# Fitting a minibinder to a DUF7689 domain

A tyrosine sat in a loop of our target, offering its broad aromatic ring just along the chain from a small cysteine and alanine. That target was a DUF7689 domain-containing protein from Bacteroidota.

Here was its sequence: MVVKEFPHTEKEPFEITSPETDQYNCLAWAMHDSQRWWDTADDDFWIEANRDNLLQTVIEVCQKLGFQVCEDEQLEEGYEKIALFSNDKQYCAHVARQLNNGKWTSKLGQSFDVIHSIFAIENGIYGNAAIFLKKPKPLS

And here was the starting minibinder, 65 residues long: MEYEFLDDNTLSFEYEGDRVYVDIFKIDDDDTITGRAFFENNPKLSYIIVIRREDGEAVPYIYRM

This is the structural model for those sequences.
Amino acid sequence: MVVKEFPHTEKEPFEITSPETDQYNCLAWAMHDSQRWWDTADDDFWIEANRDNLLQTVIEVCQKLGFQVCEDEQLEEGYEKIALFSNDKQYCAHVARQLNNGKWTSKLGQSFDVIHSIFAIENGIYGNAAIFLKKPKPLS
Amino acid sequence: MEYEFLDDNTLSFEYEGDRVYVDIFKIDDDDTITGRAFFENNPKLSYIIVIRREDGEAVPYIYRM
Repeated sequence: MVVKEFPHTEKEPFEITSPETDQYNCLAWAMHDSQRWWDTADDDFWIEANRDNLLQTVIEVCQKLGFQVCEDEQLEEGYEKIALFSNDKQYCAHVARQLNNGKWTSKLGQSFDVIHSIFAIENGIYGNAAIFLKKPKPLS
Repeated sequence: MEYEFLDDNTLSFEYEGDRVYVDIFKIDDDDTITGRAFFENNPKLSYIIVIRREDGEAVPYIYRM
């Protein structure tokens, strides 16, 4: 899928992996939840934090969920990664999670889940990757 | 719809009974504007907005995180 709002999709199209739905957003999908909308500005959001969409607020929420800031998008054995995107390094515009093959998946708002690279989604309406975080995978 | 520049980096307009303020990220060669939108009645929520010219009208496309 080539998307005008994401100029790099001309070279690396998105792969659609879901129907369109408004049941969950990018943060929910990054946390493996397809049942509800995770909005850090919502008064009813269940994780204790400031009620806004500031990049720092989303980082704090992720840290309370067991994530720590990490340096890059590279696969690290035993870790799951997320990326936070921003246009202005103040507000979080989007969240993606890493797949086991080093590609990424994210929910495009009220539209689809897609598979993409960090490159494919950058320089679009969500800006660029501002920070990466990682969390140890559960032992199986 | 019709929008008003407040300065070089911001604009505002009326949308569905609310005042919307936009912090502009870029203006493209075809006058497409991309920015961050805040609604006056609930300014803690932030949105991505793209304003395009379509049939001589400014048309907002608003994206929630």

Every structure and every effect on binding here came from prediction, with nothing measured at the bench. Each trial mutated the running best, meaning the best binder up to that point.

## The central strands and a neighboring loop

In trial 1, isoleucine 48 to phenylalanine made the binder's predicted binding far worse. From strand 5, the isoleucine had rested against the target's Ala93 and Ile125. The larger ring may not have fitted in this setting, but no reliable binding arrangement emerged to check that.

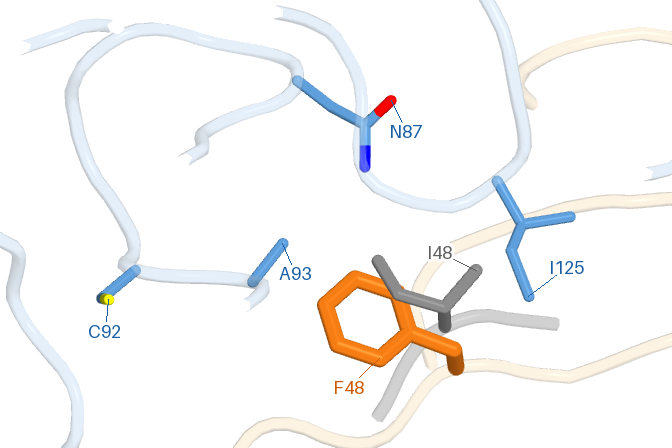
Isoleucine 48 (gray) to phenylalanine (orange), with the target's Asn87, Cys92, Ala93 and Ile125 in blue. Here and below, any dashes link polar atoms that lie close in one sampled model; only those that persist from model to model count as bonds in the text.

Relative to the running best, trial 2, serine 46 to proline, strengthened the predicted association. This loop position traded a backbone hydrogen bond to the target's Asn53 for packing against it, and still touched target Tyr91. Proline restricts the backbone, so perhaps it steadied the loop. It was carried forward.

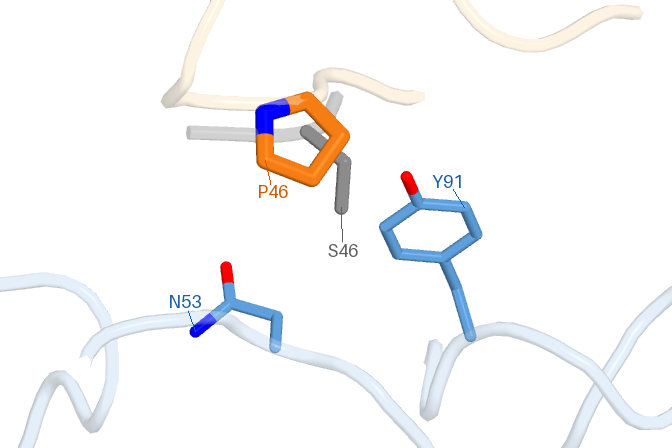
Serine 46 to proline, with the target's Asn53 and Tyr91.

Trial 3, aspartate 28 to isoleucine, versus the running best: far weaker predicted binding. On strand 3, the aspartate had no lasting target contact, and the isoleucine only grazed target Ile125. Contacts were actually gained elsewhere, leaving the drop unexplained.

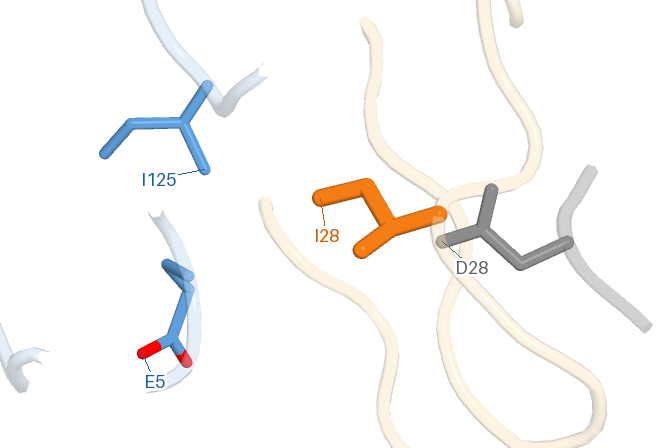
Aspartate 28 to isoleucine, the old binder overlaid on the new pose, with target Glu5 and Ile125.

The bottom line on trial 4, phenylalanine 25 to valine with isoleucine 48 to tyrosine, was much poorer predicted binding. The tyrosine reached target Tyr91, Cys92 and Ala93, hydrogen-bonding to the Cys92 backbone, while position 25 switched from target Asn87 to Asp88. However, binder Lys44 lost its hydrogen bond and salt bridge. Neither mutation could be blamed alone.

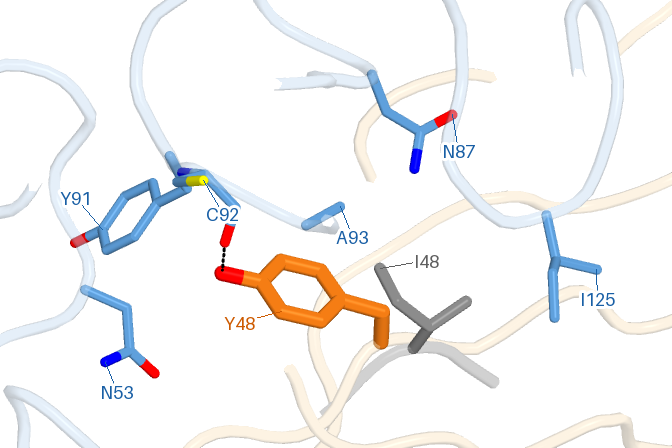
Isoleucine 48 to tyrosine, with target Tyr91, Cys92 and Ala93.

Trial 5 combined phenylalanine 25 to alanine, isoleucine 48 to phenylalanine and tyrosine 63 to phenylalanine, and the binder was predicted to bind better. It shifted on the target, setting its Phe48 against target Asn53, Tyr91, Cys92 and Ala93. Position 63, on strand 6, gave up a hydrogen bond to target Glu5 and nestled against Ala93, Ile125 and Tyr126, while binder Ala25 met target Asp88.

Notice that phenylalanine 48 had fared badly alone. Its companions may have allowed a placement that accommodated the ring. All three mutations were kept.

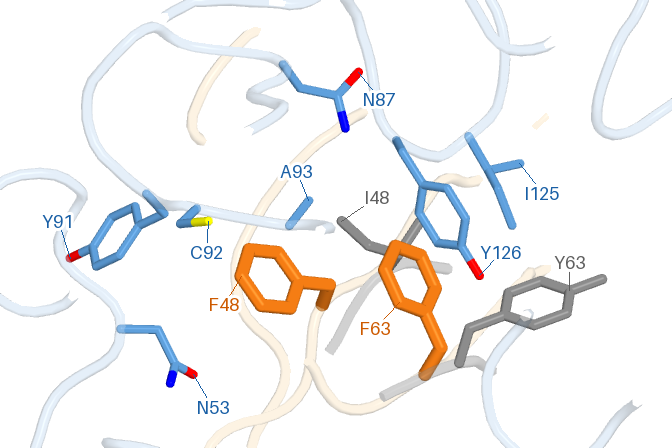
Isoleucine 48 and tyrosine 63 to phenylalanine, with target Tyr91, Ala93, Ile125 and Tyr126.

## Around the aromatic patch and the tail

Against this new running best, trial 6, arginine 36 to valine, greatly weakened the modelled association. From strand 4, the arginine had hydrogen-bonded to target Asn53 and lain against Tyr91. Valine merely brushed that ring, presumably lacking both the reach and the polar tip.

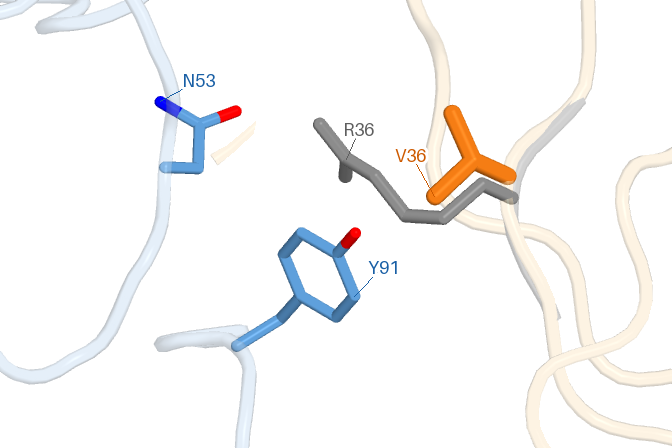
Arginine 36 to valine, with target Asn53 and Tyr91.

Trial 7 set proline 46 to alanine, phenylalanine 48 to alanine and arginine 52 to leucine against the running best: far weaker in prediction, with no dependable pose. The original residues had supplied packing on target Ala41, packing around target Tyr91 and a hydrogen bond to the target's Lys4 backbone. Their contributions could not be separated.

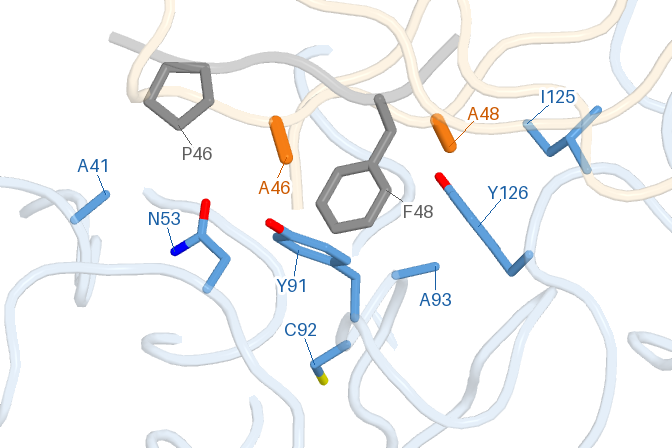
Phenylalanine 48 and proline 46 to alanine, with target Ala41, Asn53 and Tyr91.

For trial 8, phenylalanine 63 to isoleucine, the upshot was much poorer predicted binding. The binder could not be placed with confidence. Since isoleucine is also hydrophobic, target Ala93, Ile125 and Tyr126 probably favored the size and flat face of a ring.

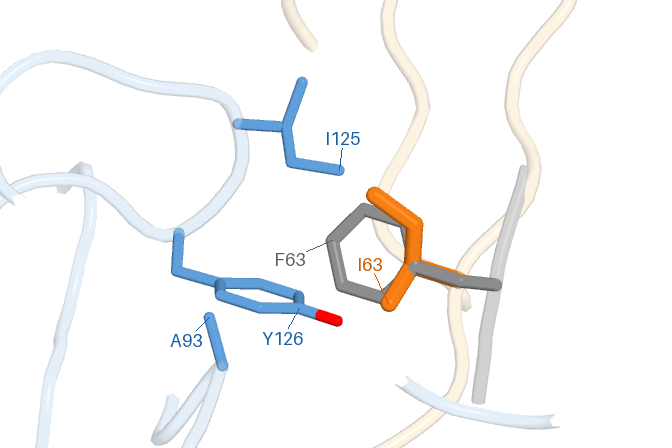
Phenylalanine 63 to isoleucine, with target Ala93, Ile125 and Tyr126.

In trial 9, arginine 36 to glutamine, arginine 64 to tyrosine and methionine 65 to glutamine made predicted binding far worse, leaving the pose uncertain. In the binder's tail, Arg64 had leaned on target Trp37 and formed salt bridges with Asp39 and Asp42. Binder Met65 had touched target Leu27, Asp39, Thr40 and Cys92. Lost charge, lost packing or the shorter side chain at 36 could each have mattered.

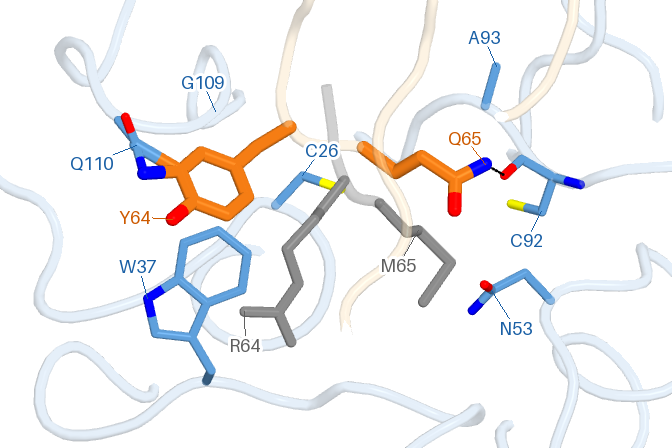
Methionine 65 to glutamine and arginine 64 to tyrosine, with target Cys26, Trp37 and Cys92.

## Strand 5 and the rim

Relative to the running best, trial 10, arginine 52 to tyrosine, left the predicted association about the same and was not kept. Both side chains hydrogen-bonded to the target's Lys4 backbone, and tyrosine added packing against Lys4 and Ile125. Positive charge therefore seemed dispensable here.

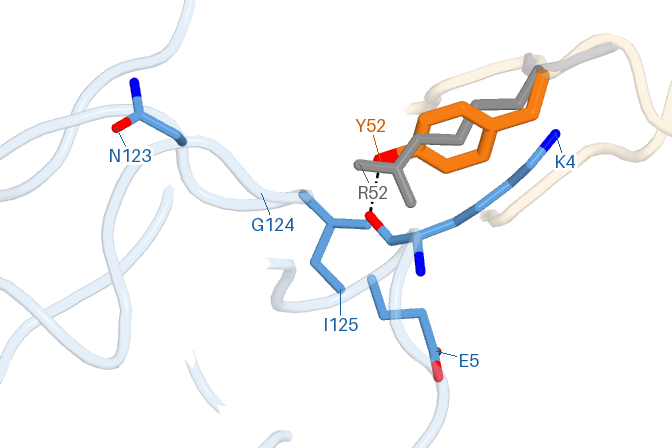
Arginine 52 to tyrosine, with target Lys4, Glu5 and Ile125.

Trial 11, leucine 45 to glutamine, phenylalanine 48 to leucine and glutamate 54 to aspartate, came out far weaker than the running best in predicted binding. Binder Leu45 and Glu54 had only skimmed target Asp39 and Lys4, respectively, whereas the ring had packed around target Tyr91. Without a trustworthy pose, the cause stayed open.

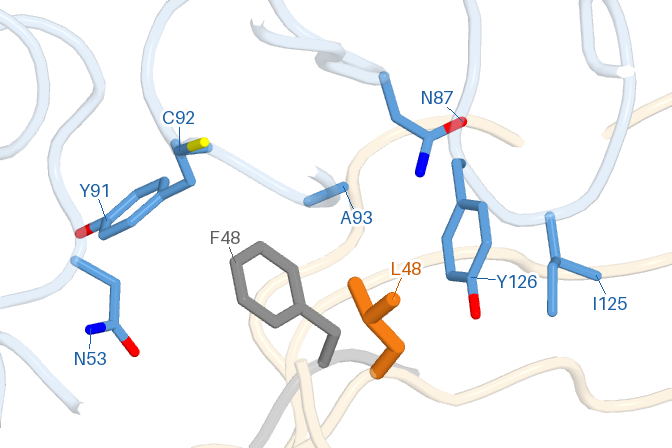
Phenylalanine 48 to leucine, with target Asn53, Tyr91, Cys92 and Ala93.

The bottom line on trial 12, lysine 26 to serine with threonine 34 to asparagine, was improved predicted binding. On strand 3, serine gave up lysine's hydrogen bond to the target's Asn87 backbone and only lightly touched Asn87 and Asp88. On strand 4, asparagine lay against target Asn87, as threonine had. Elsewhere, binder Arg52 gained a hydrogen bond to the target's Glu5 backbone. The local contacts offered no clear explanation, but both mutations were carried forward.

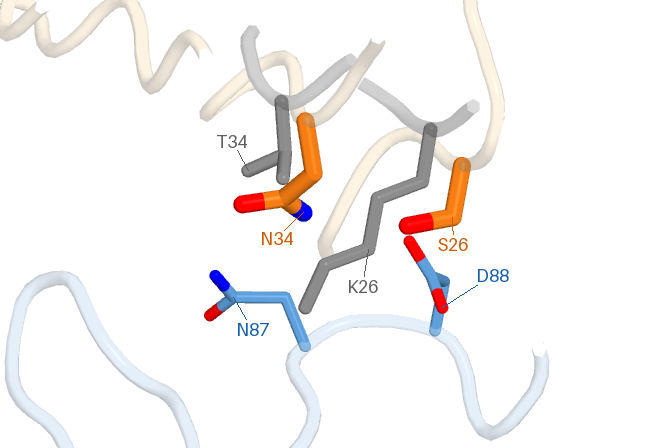
Lysine 26 to serine and threonine 34 to asparagine, with target Asn87 and Asp88.

In trial 13, glutamate 54 to aspartate, arginine 64 to leucine and methionine 65 to valine made computed binding far worse, with no reliable placement. Binder Glu54 had by now formed a salt bridge with target Lys4. Shortening it may have hurt, as may removing the tail's charge near target Asp39 and Asp42, or methionine's reach toward target Leu27.

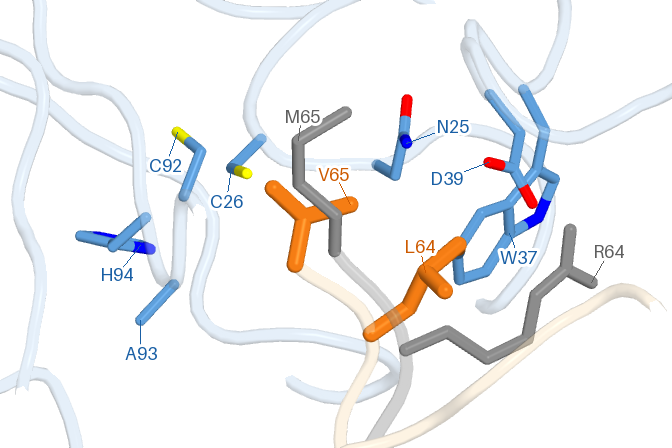
Methionine 65 to valine and arginine 64 to leucine, with target Asn25, Trp37 and Asp39.

## The surface beside the target's Cys92

Compared with the running best, trial 14, phenylalanine 48 to threonine, scarcely altered the predicted association. The ring's packing on target Asn53, Tyr91, Cys92 and Ala93 gave way to glancing contacts with Asn87, Cys92 and Ala93. The contacts did not explain this tolerance. Phenylalanine stayed, though apparently it was not essential.

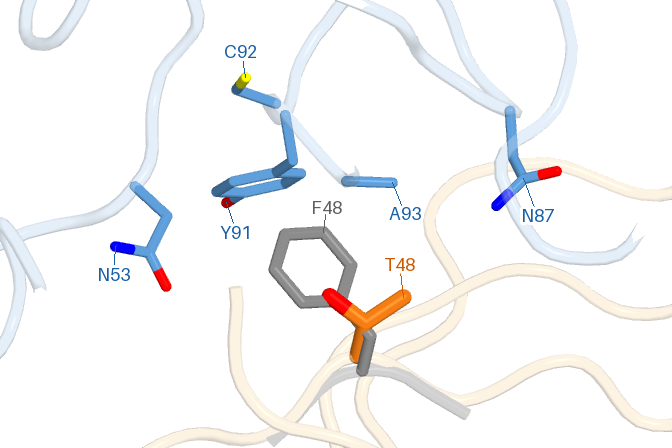
Phenylalanine 48 to threonine, with target Asn87, Tyr91, Cys92 and Ala93.

Trial 15, asparagine 34 to threonine and phenylalanine 48 to isoleucine, versus the running best: weaker predicted binding. Threonine added a hydrogen bond to target Asp88, but isoleucine retained only target Tyr91 among the ring's partners. Binder Arg36 also moved its hydrogen bond from target Asn53 to Tyr91, which may have contributed.

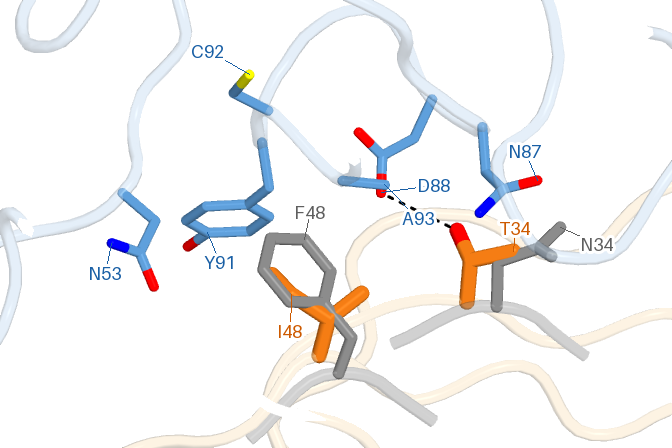
Phenylalanine 48 to isoleucine and asparagine 34 to threonine, with target Asn87, Asp88 and Tyr91.

The verdict on trial 16, leucine 45 to tyrosine with phenylalanine 48 to tyrosine, was much poorer predicted binding. Binder Tyr45 turned a faint contact with target Asp39 into packing and a hydrogen bond. Binder Tyr48 kept the ring's partners and bonded to the target's Cys92 backbone, as in trial 4. Perhaps stripping water from the hydroxyls cost more than those bonds repaid, although neither tyrosine was tested alone.

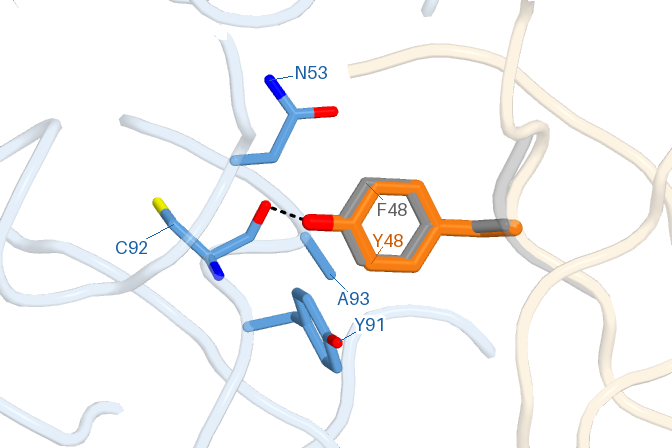
Phenylalanine 48 to tyrosine, with target Asn53, Tyr91, Cys92 and Ala93.

## Strand 6 and the target's amino terminus

In trial 17, alanine 25 to glutamine, tyrosine 61 to arginine and arginine 64 to isoleucine made expected binding far worse, and no credible pose emerged. Binder Ala25 had fitted against target Asp88 and Tyr91, and binder Tyr61 against target Lys4, Glu5 and Ile125. Crowding, a lost ring and the tail's lost salt bridges were all plausible causes.

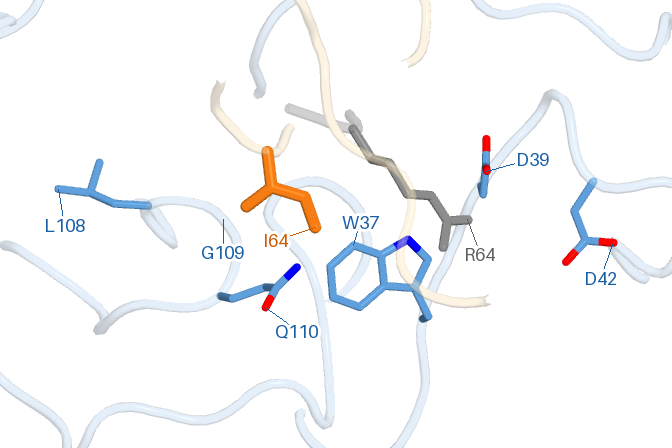
Arginine 64 to isoleucine, with target Trp37, Asp39 and Asp42.

Relative to the running best, trial 18, arginine 36 to methionine, arginine 52 to alanine and tyrosine 61 to lysine, weakened the predicted association. Methionine kept target Tyr91 but lost Asn53, and alanine lost the hydrogen bonds to the target's Lys4 and Glu5 backbone. Lysine gained a salt bridge with target Glu5, apparently too little to compensate.

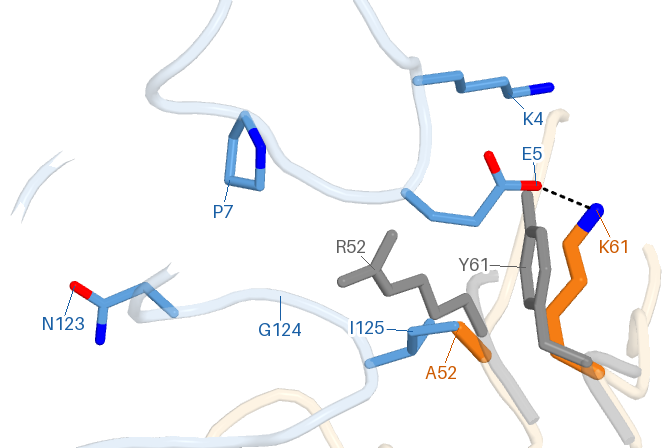
Tyrosine 61 to lysine and arginine 52 to alanine, with target Lys4, Glu5 and Ile125.

## The whole interface

The overall best was the design from trial 12, predicted to bind far better than the start, with a confidently modelled interface. It carried Ala25, Ser26, Asn34, Pro46, Phe48 and Phe63.

Its sequence was: MEYEFLDDNTLSFEYEGDRVYVDIASIDDDDTINGRAFFENNPKLPYFIVIRREDGEAVPYIFRM

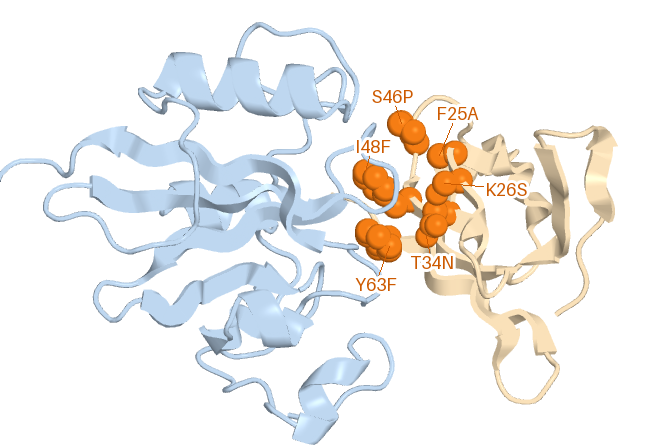
The final complex, target pale blue and binder pale orange, with side chains that differ from the start as orange spheres.

So what did this target want? The predictions favored an aromatic ring at binder position 63 against target Ala93, Ile125 and Tyr126, a long hydrogen-bonding arginine at 36 for target Asn53 and Tyr91, and proline in the binder's loop at 46. Each had support from a single mutation.

On the less direct evidence of combined mutations, they favored a small residue at 25, serine at 26 with asparagine at 34, and tyrosine at 61. They also favored a tail with arginine at 64 for the target's Asp39 and Asp42, and a long hydrophobic methionine at 65. Position 52 accepted arginine or tyrosine, both able to hydrogen-bond to the target's backbone. Position 48 depended on context: phenylalanine suited it once 25 and 63 had changed, yet threonine did about as well.

The predictions argued against valine at 36, isoleucine at 28 or 63, and combinations that replaced Arg64 or put tyrosine at 48. Extra contacts alone did not guarantee better predicted binding.